The target was a bacterial plasmid stabilization protein.

Target sequence: MKFIIRSTARQDILNQFIYLIDQGVPNVASRFVDAVDETISRLTKQPNIGMPKKLKNPRLQGIRKWPVKGFEVVWIYYLVTKDALRVIRVLHGKRDINRILDSERD

Starting nanobody, numbered sequentially along the chain rather than by an antibody scheme: QVQLVETGGGLVQPGGSLRLSCTASGFDFEPPAETWYRQAPGKQRELVAVIFIDDGRTNYTDSVRGRFTISRDNTKNMVYLQMNSLKPEDTAVYYCNVFLASSWGQGTQVTVSS

Co-folded model of the target and the binder:
Amino acid sequence: MKFIIRSTARQDILNQFIYLIDQGVPNVASRFVDAVDETISRLTKQPNIGMPKKLKNPRLQGIRKWPVKGFEVVWIYYLVTKDALRVIRVLHGKRDINRILDSERD
Amino acid sequence: QVQLVETGGGLVQPGGSLRLSCTASGFDFEPPAETWYRQAPGKQRELVAVIFIDDGRTNYTDSVRGRFTISRDNTKNMVYLQMNSLKPEDTAVYYCNVFLASSWGQGTQVTVSS
Repeated sequence: MKFIIRSTARQDILNQFIYLIDQGVPNVASRFVDAVDETISRLTKQPNIGMPKKLKNPRLQGIRKWPVKGFEVVWIYYLVTKDALRVIRVLHGKRDINRILDSERD
Repeated sequence: QVQLVETGGGLVQPGGSLRLSCTASGFDFEPPAETWYRQAPGKQRELVAVIFIDDGRTNYTDSVRGRFTISRDNTKNMVYLQMNSLKPEDTAVYYCNVFLASSWGQGTQVTVSS
């Protein structure tokens, strides 16, 4: 199946990349982007491996989460439609995930 | 389809300079950053430089800081890597990339040798 990375999820990935650059580890930043790409590719082949997450937001009913391979404190939050895997957010696990996702408009 | 074309590589003596150029096209989204990577034989590809499109901020890996400069010409949609004070350890194939684009160009070979 194909995938779509929402603009907010692209910004999430960029923010983590910037953080790693600012920590003085540009090689780690590069590996993080590769790992996100690889993990999304895995999810397009096996979209049901992600753990369901219950939210109050009806627009995100059926959302699943899966950790980024090699960066397991960072999670991909995604929806599966008939034709595509939609990457909704890419968030560090220490953030208030329910608050963030329950306020998500798309 | 994303297309990346790198030019400007060549053979140069230590202490010399080269300017690499990159054209990137075919995006269905506006990329937030553009990058240069390099890969020496038998080594992993490593990030060299990044430029952020919204504010023009740049960053570099430590081994090239002060010697290499990434820049962008918005009117030509071109990204450059000015490489000064070249050393033999800079020998590699250099690639440009666009953030979250999964495709790579052929790269351009830079060889620094006496």

All structures and outcomes here were computed, and none was tested by experiment.

The first step put asparagine in place of Arg57, in the binder's CDR2, and predicted binding fell. The arginine had only grazed the target's Ile18, yet with asparagine the model could not settle on a reliable arrangement of the complex. So light a contact did not explain the loss.

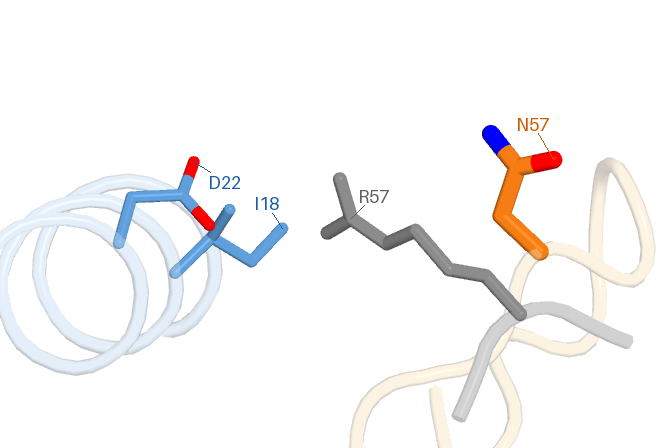
Asparagine in place of Arg57 near the target's Ile18 and Asp22, with the old side chain gray, the new one orange and target residues blue. Only one of the repeated predictions is pictured each time, with dashes for its possible hydrogen bonds; the text follows the consensus of the predictions, so the two can differ.

The predicted affinity with tyrosine in place of Arg57 trailed that of the current lead, still the starting design. Again the complex had no dependable pose. With both a small amide and a large ring falling short, arginine's charge or flexible reach may have mattered, though no contact showed how.

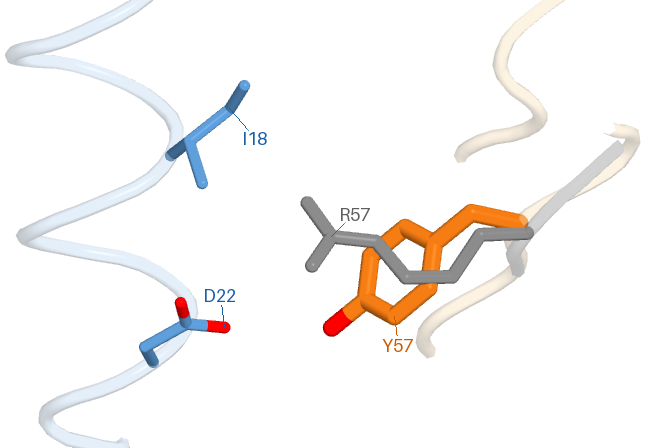
Tyrosine in place of Arg57, laid onto the earlier design's pose, with the target's Ile18 and Asp22.

The model suggested that proline in place of Glu30, in CDR1, did not affect recognition of the target. Neither residue kept a steady contact with it. The binder's Phe52 picked up the target's Phe17, to no evident benefit, and Glu30 stayed.

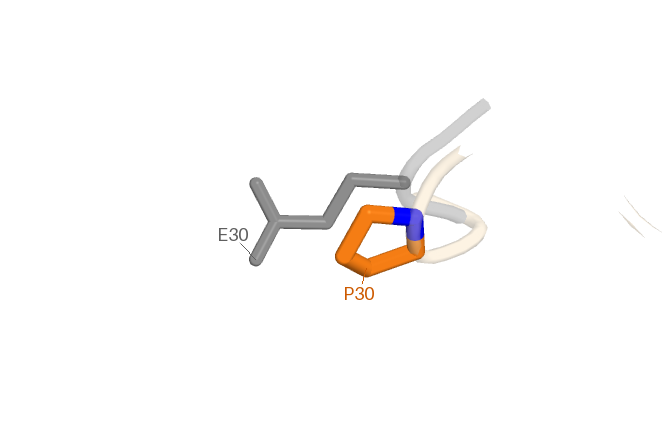
Proline in place of Glu30, with no target residue close enough to draw.

With arginine in place of Asn59, in CDR2, predicted binding improved. Asparagine had rested against the target's Ile21; arginine kept that contact and added a salt bridge to its neighbour Asp22. A long aliphatic stem ending in a positive charge probably suited a spot where a hydrophobic residue adjoined an acidic one. This design became the current lead.

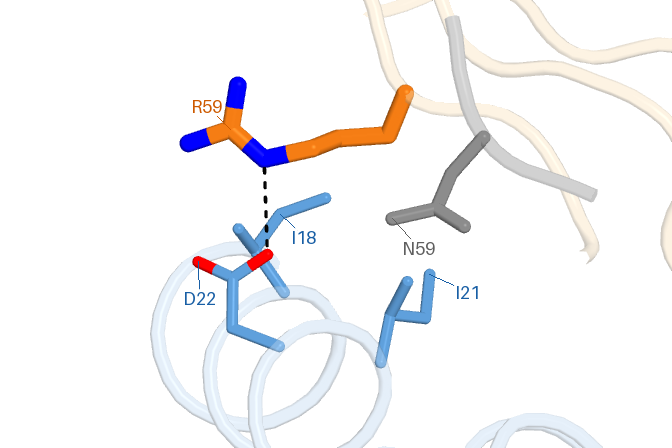
Arginine in place of Asn59, with the target's Ile18, Ile21 and Asp22.

The computed affinity with alanine in place of Ser102, in CDR3, roughly equalled that of the current lead. Serine had brushed the target's Phe3 and Asp37, while alanine made no lasting contact. Those marginal touches seemed dispensable, and the swap was not kept.

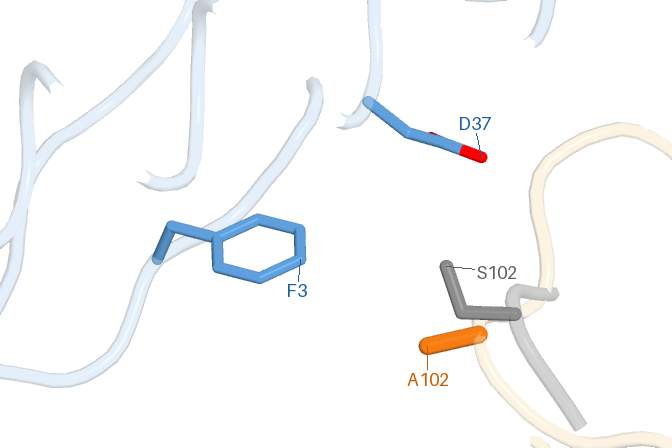
Alanine in place of Ser102, with the target's Phe3 and Asp37.

Modelling indicated that tyrosine in place of Phe99, also in CDR3, severely hindered recognition. The phenylalanine had nestled among the target's Ile13, Leu14, Phe17 and Val33, and the tyrosine variant could not be placed with confidence. The only chemical difference was a hydroxyl, which this hydrophobic patch may have had no way to accommodate comfortably.

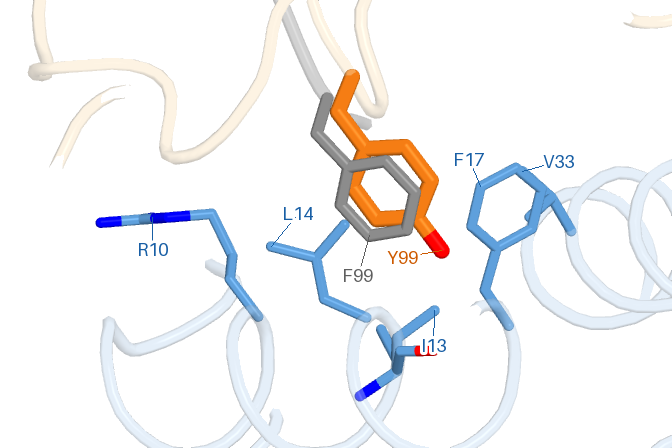
Tyrosine in place of Phe99, with the target's Arg10, Ile13, Leu14, Phe17 and Val33.

Predicted binding was about unchanged with phenylalanine in place of Arg59. The ring gave up the salt bridge to the target's Asp22, but kept Ile21 and reached Pro26, while the binder's framework residue Leu47 lost touch with Ile21. Wider nonpolar contact may have offset the missing charge pair. Arginine remained in the lead.

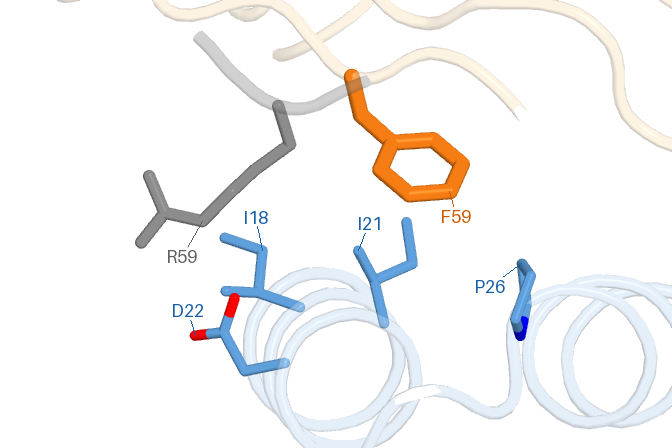
Phenylalanine in place of Arg59, with the target's Ile18, Ile21, Asp22 and Pro26.

The affinity expected from threonine in place of Arg59 fell below that of the current lead. Threonine still met the target's Ile21, but this short, neutral side chain lost the bridge to Asp22 and gained nothing in exchange, which probably accounted for the drop.

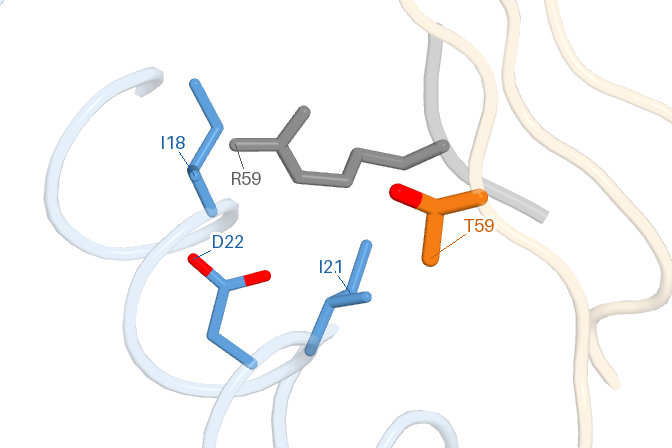
Threonine in place of Arg59, with the target's Ile18, Ile21 and Asp22.

The model suggested that leucine in place of Pro32, in CDR1, enhanced recognition. Proline had lain against the target's Arg10 and Leu14, and leucine held both while extending to Gln11. Its longer, branched side chain plausibly covered more of this helical surface, including the nonpolar stems of the polar residues. The swap joined Arg59 in the current lead.

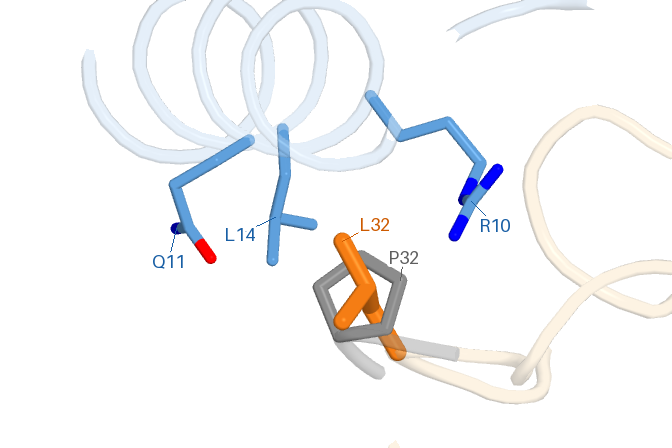
Leucine in place of Pro32, with the target's Arg10, Gln11 and Leu14.

With methionine in place of Phe99, modelled binding weakened. Methionine retained the target's Leu14, Phe17 and Val33 but missed Ile13, and the binder's adjacent Leu100 traded its contact with Arg10 for one with Val33. Hydrophobicity alone appeared insufficient: a flexible chain probably filled the patch less well than a flat ring.

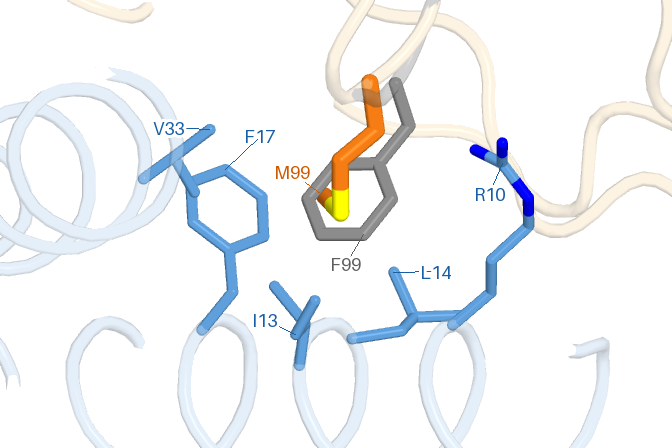
Methionine in place of Phe99, with the target's Arg10, Ile13, Leu14, Phe17 and Val33.

The predicted affinity with leucine in place of Arg59 lagged behind the current lead's. Leucine sat against the target's Ile21 without the bridge to Asp22 or the reach to Pro26 that phenylalanine had shown. Elsewhere, the binder's Leu32 lost the target's Gln11, and a new hydrogen bond from the binder's Ser102 to the target's Asp37 apparently did not compensate.

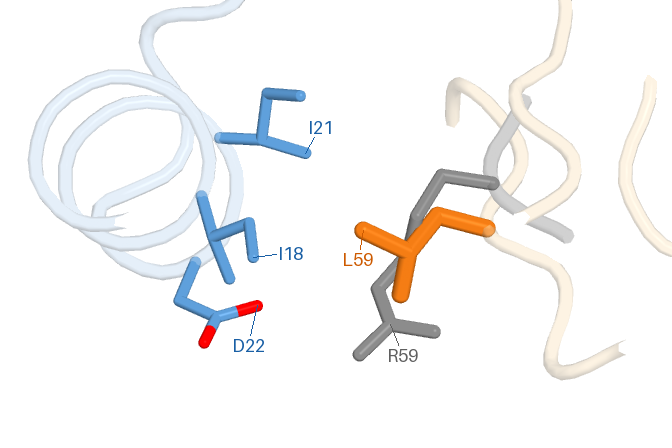
Leucine in place of Arg59, with the target's Ile18, Ile21 and Asp22.

According to the model, glutamine in place of Phe52, in CDR2, strengthened recognition. Phenylalanine had touched the target's Leu14 and Ile18. Glutamine kept only Ile18, and the binder's Ala33 now met Leu14. Removing the bulky ring may have let CDR1 settle closer, although the contacts did not fully explain the gain. Gln52 was carried forward with Leu32 and Arg59.

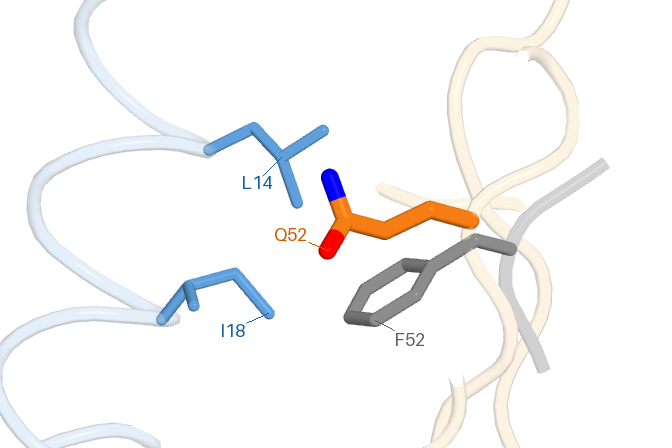
Glutamine in place of Phe52, with the target's Leu14 and Ile18.

Predicted binding held roughly level with proline in place of Ser102. By this step the serine had no persistent contact with the target, and proline made none either. As with alanine, the position seemed to contribute little, and serine stayed.

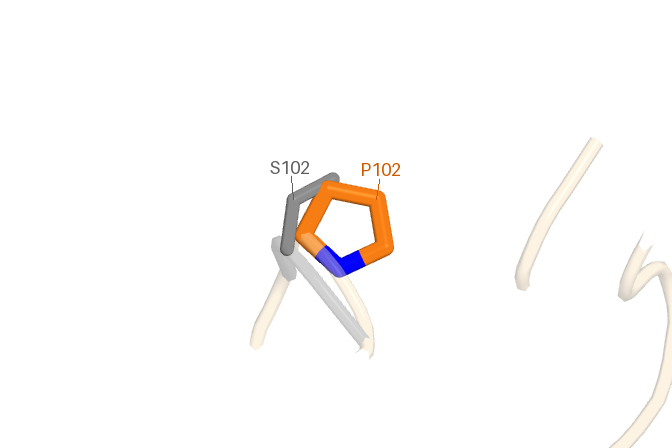
Proline in place of Ser102, with no target residue near enough to show.

Tried again on the updated lead, phenylalanine in place of Arg59 gave a lower computed affinity. Arginine now lay against the target's Ile18 as well as Ile21 and still paired with Asp22. The ring kept only Ile18, which the binder's Gln52 no longer touched. The contacts with Ile21 and Pro26 that may have rescued this swap earlier were absent, so its effect appeared to depend on the surrounding residues.

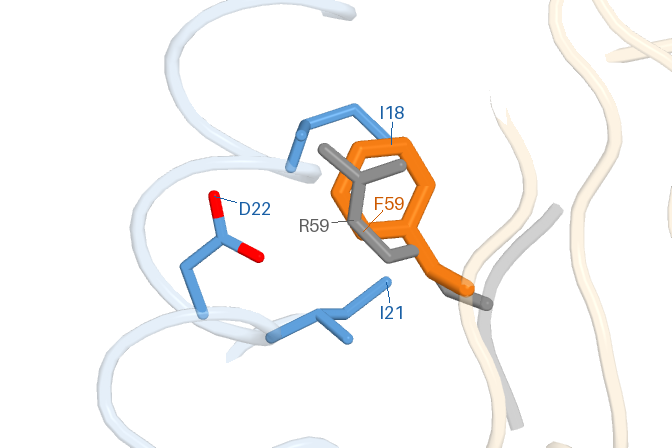
Phenylalanine in place of Arg59 in the updated design, with the target's Ile18, Ile21 and Asp22.

The model suggested that tyrosine in place of Phe29, in CDR1, made little difference to recognition. Either ring leaned on the target's Arg10. An added hydroxyl was tolerated here, perhaps because the surroundings were more polar than at the binder's position 99, but it was not adopted.

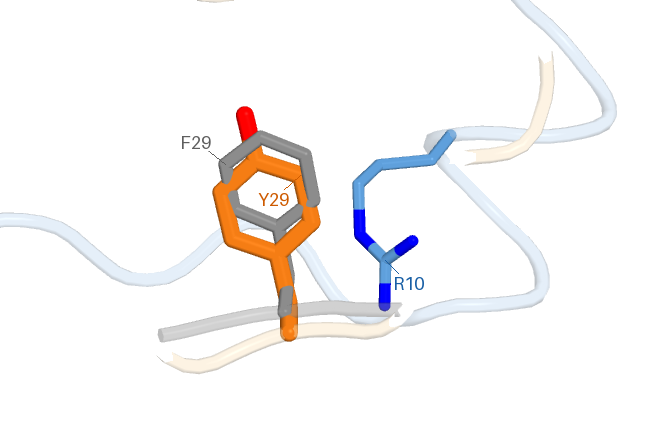
Tyrosine in place of Phe29, with the target's Arg10.

With glutamate in place of Phe29, predicted binding stayed about the same. A salt bridge to the target's Arg10 replaced the ring's packing. The binder's Thr35 also gained the target's Phe17, while its Ala33 lost Leu14. The new charge pair seemed to be an even trade, and Phe29 was retained.

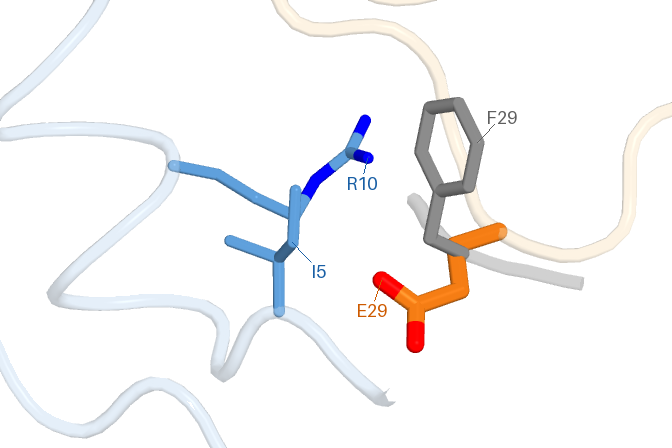
Glutamate in place of Phe29, with the target's Ile5 and Arg10.

The affinity predicted for aspartate in place of Phe99 trailed that of the current lead. Aspartate abandoned the hydrophobic patch and formed a salt bridge with the target's Arg10. The binder's Leu100 shifted from the target's Arg10 and Ile13 to Leu14 and Phe17, and its Val50 picked up Ile18. That rearrangement may have softened the loss of the ring without making it good.

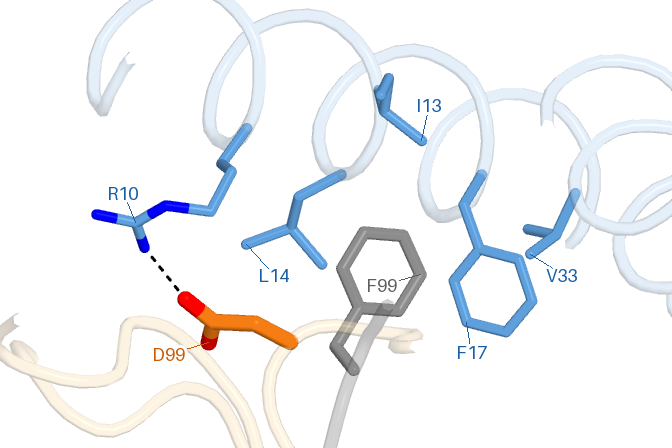
Aspartate in place of Phe99, with the target's Arg10, Ile13, Leu14, Phe17 and Val33.

Modelled on the current lead, tyrosine in place of Phe99 again impaired recognition severely. This time it had a defined position, touching the target's Ile13 and Leu14 and hydrogen bonding to the backbone of Arg10, Ile13 and Leu14. It no longer met Phe17 or Val33. Satisfying the hydroxyl may have drawn the ring out of its seat, though the contacts did not show why this cost more than aspartate.

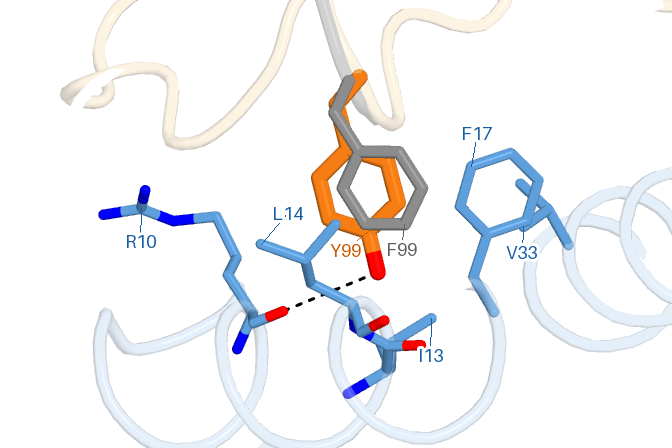
Tyrosine in place of Phe99 in the updated design, with the target's Arg10, Ile13, Leu14, Phe17 and Val33.

The best design overall carried leucine in place of Pro32, glutamine in place of Phe52 and arginine in place of Asn59. It was predicted to bind far better than the starting nanobody, and its interface was modelled with confidence.

Final sequence: QVQLVETGGGLVQPGGSLRLSCTASGFDFEPLAETWYRQAPGKQRELVAVIQIDDGRTRYTDSVRGRFTISRDNTKNMVYLQMNSLKPEDTAVYYCNVFLASSWGQGTQVTVSS

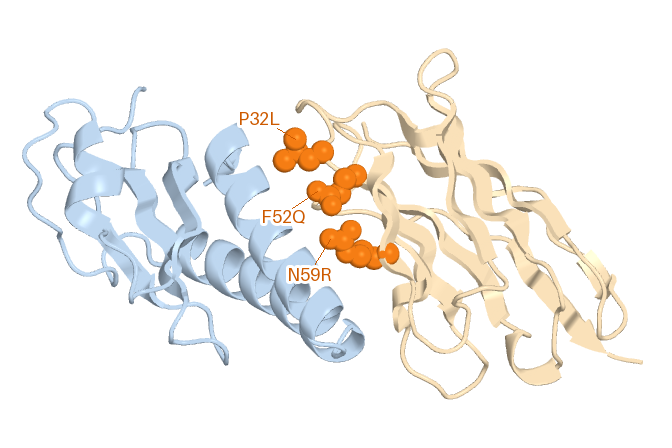
The whole final complex, with the target pale blue, the binder pale orange and the side chains that differ from the start as orange spheres.

Overall, the predictions favored a binder that covered the target's helical, largely hydrophobic face from Arg10 to Asp22, together with Val33. The most demanding binder position was 99, where phenylalanine against the target's Ile13, Leu14, Phe17 and Val33 outperformed every replacement tried. At one end of the site, the model preferred leucine at binder position 32, across the target's Arg10, Gln11 and Leu14. At the other, it preferred a long, positive side chain at 59, lying over the target's Ile18 and Ile21 and pairing with Asp22, and glutamine rather than a bulky ring at 52. The binder's Ala33, Leu47, Val50 and Leu100 supplied further nonpolar contact but were never varied.

The predictions argued against polar or flexible substitutes at binder position 99, tyrosine above all, against neutral residues at 59, and against exchanging Arg57 for asparagine or tyrosine. Binder position 29 accepted either a ring or an acid against the target's Arg10, and positions 30 and 102 were indifferent to the swaps tried. New polar bonds were favored where they added to existing packing, as at 59, and brought no predicted gain where they displaced it.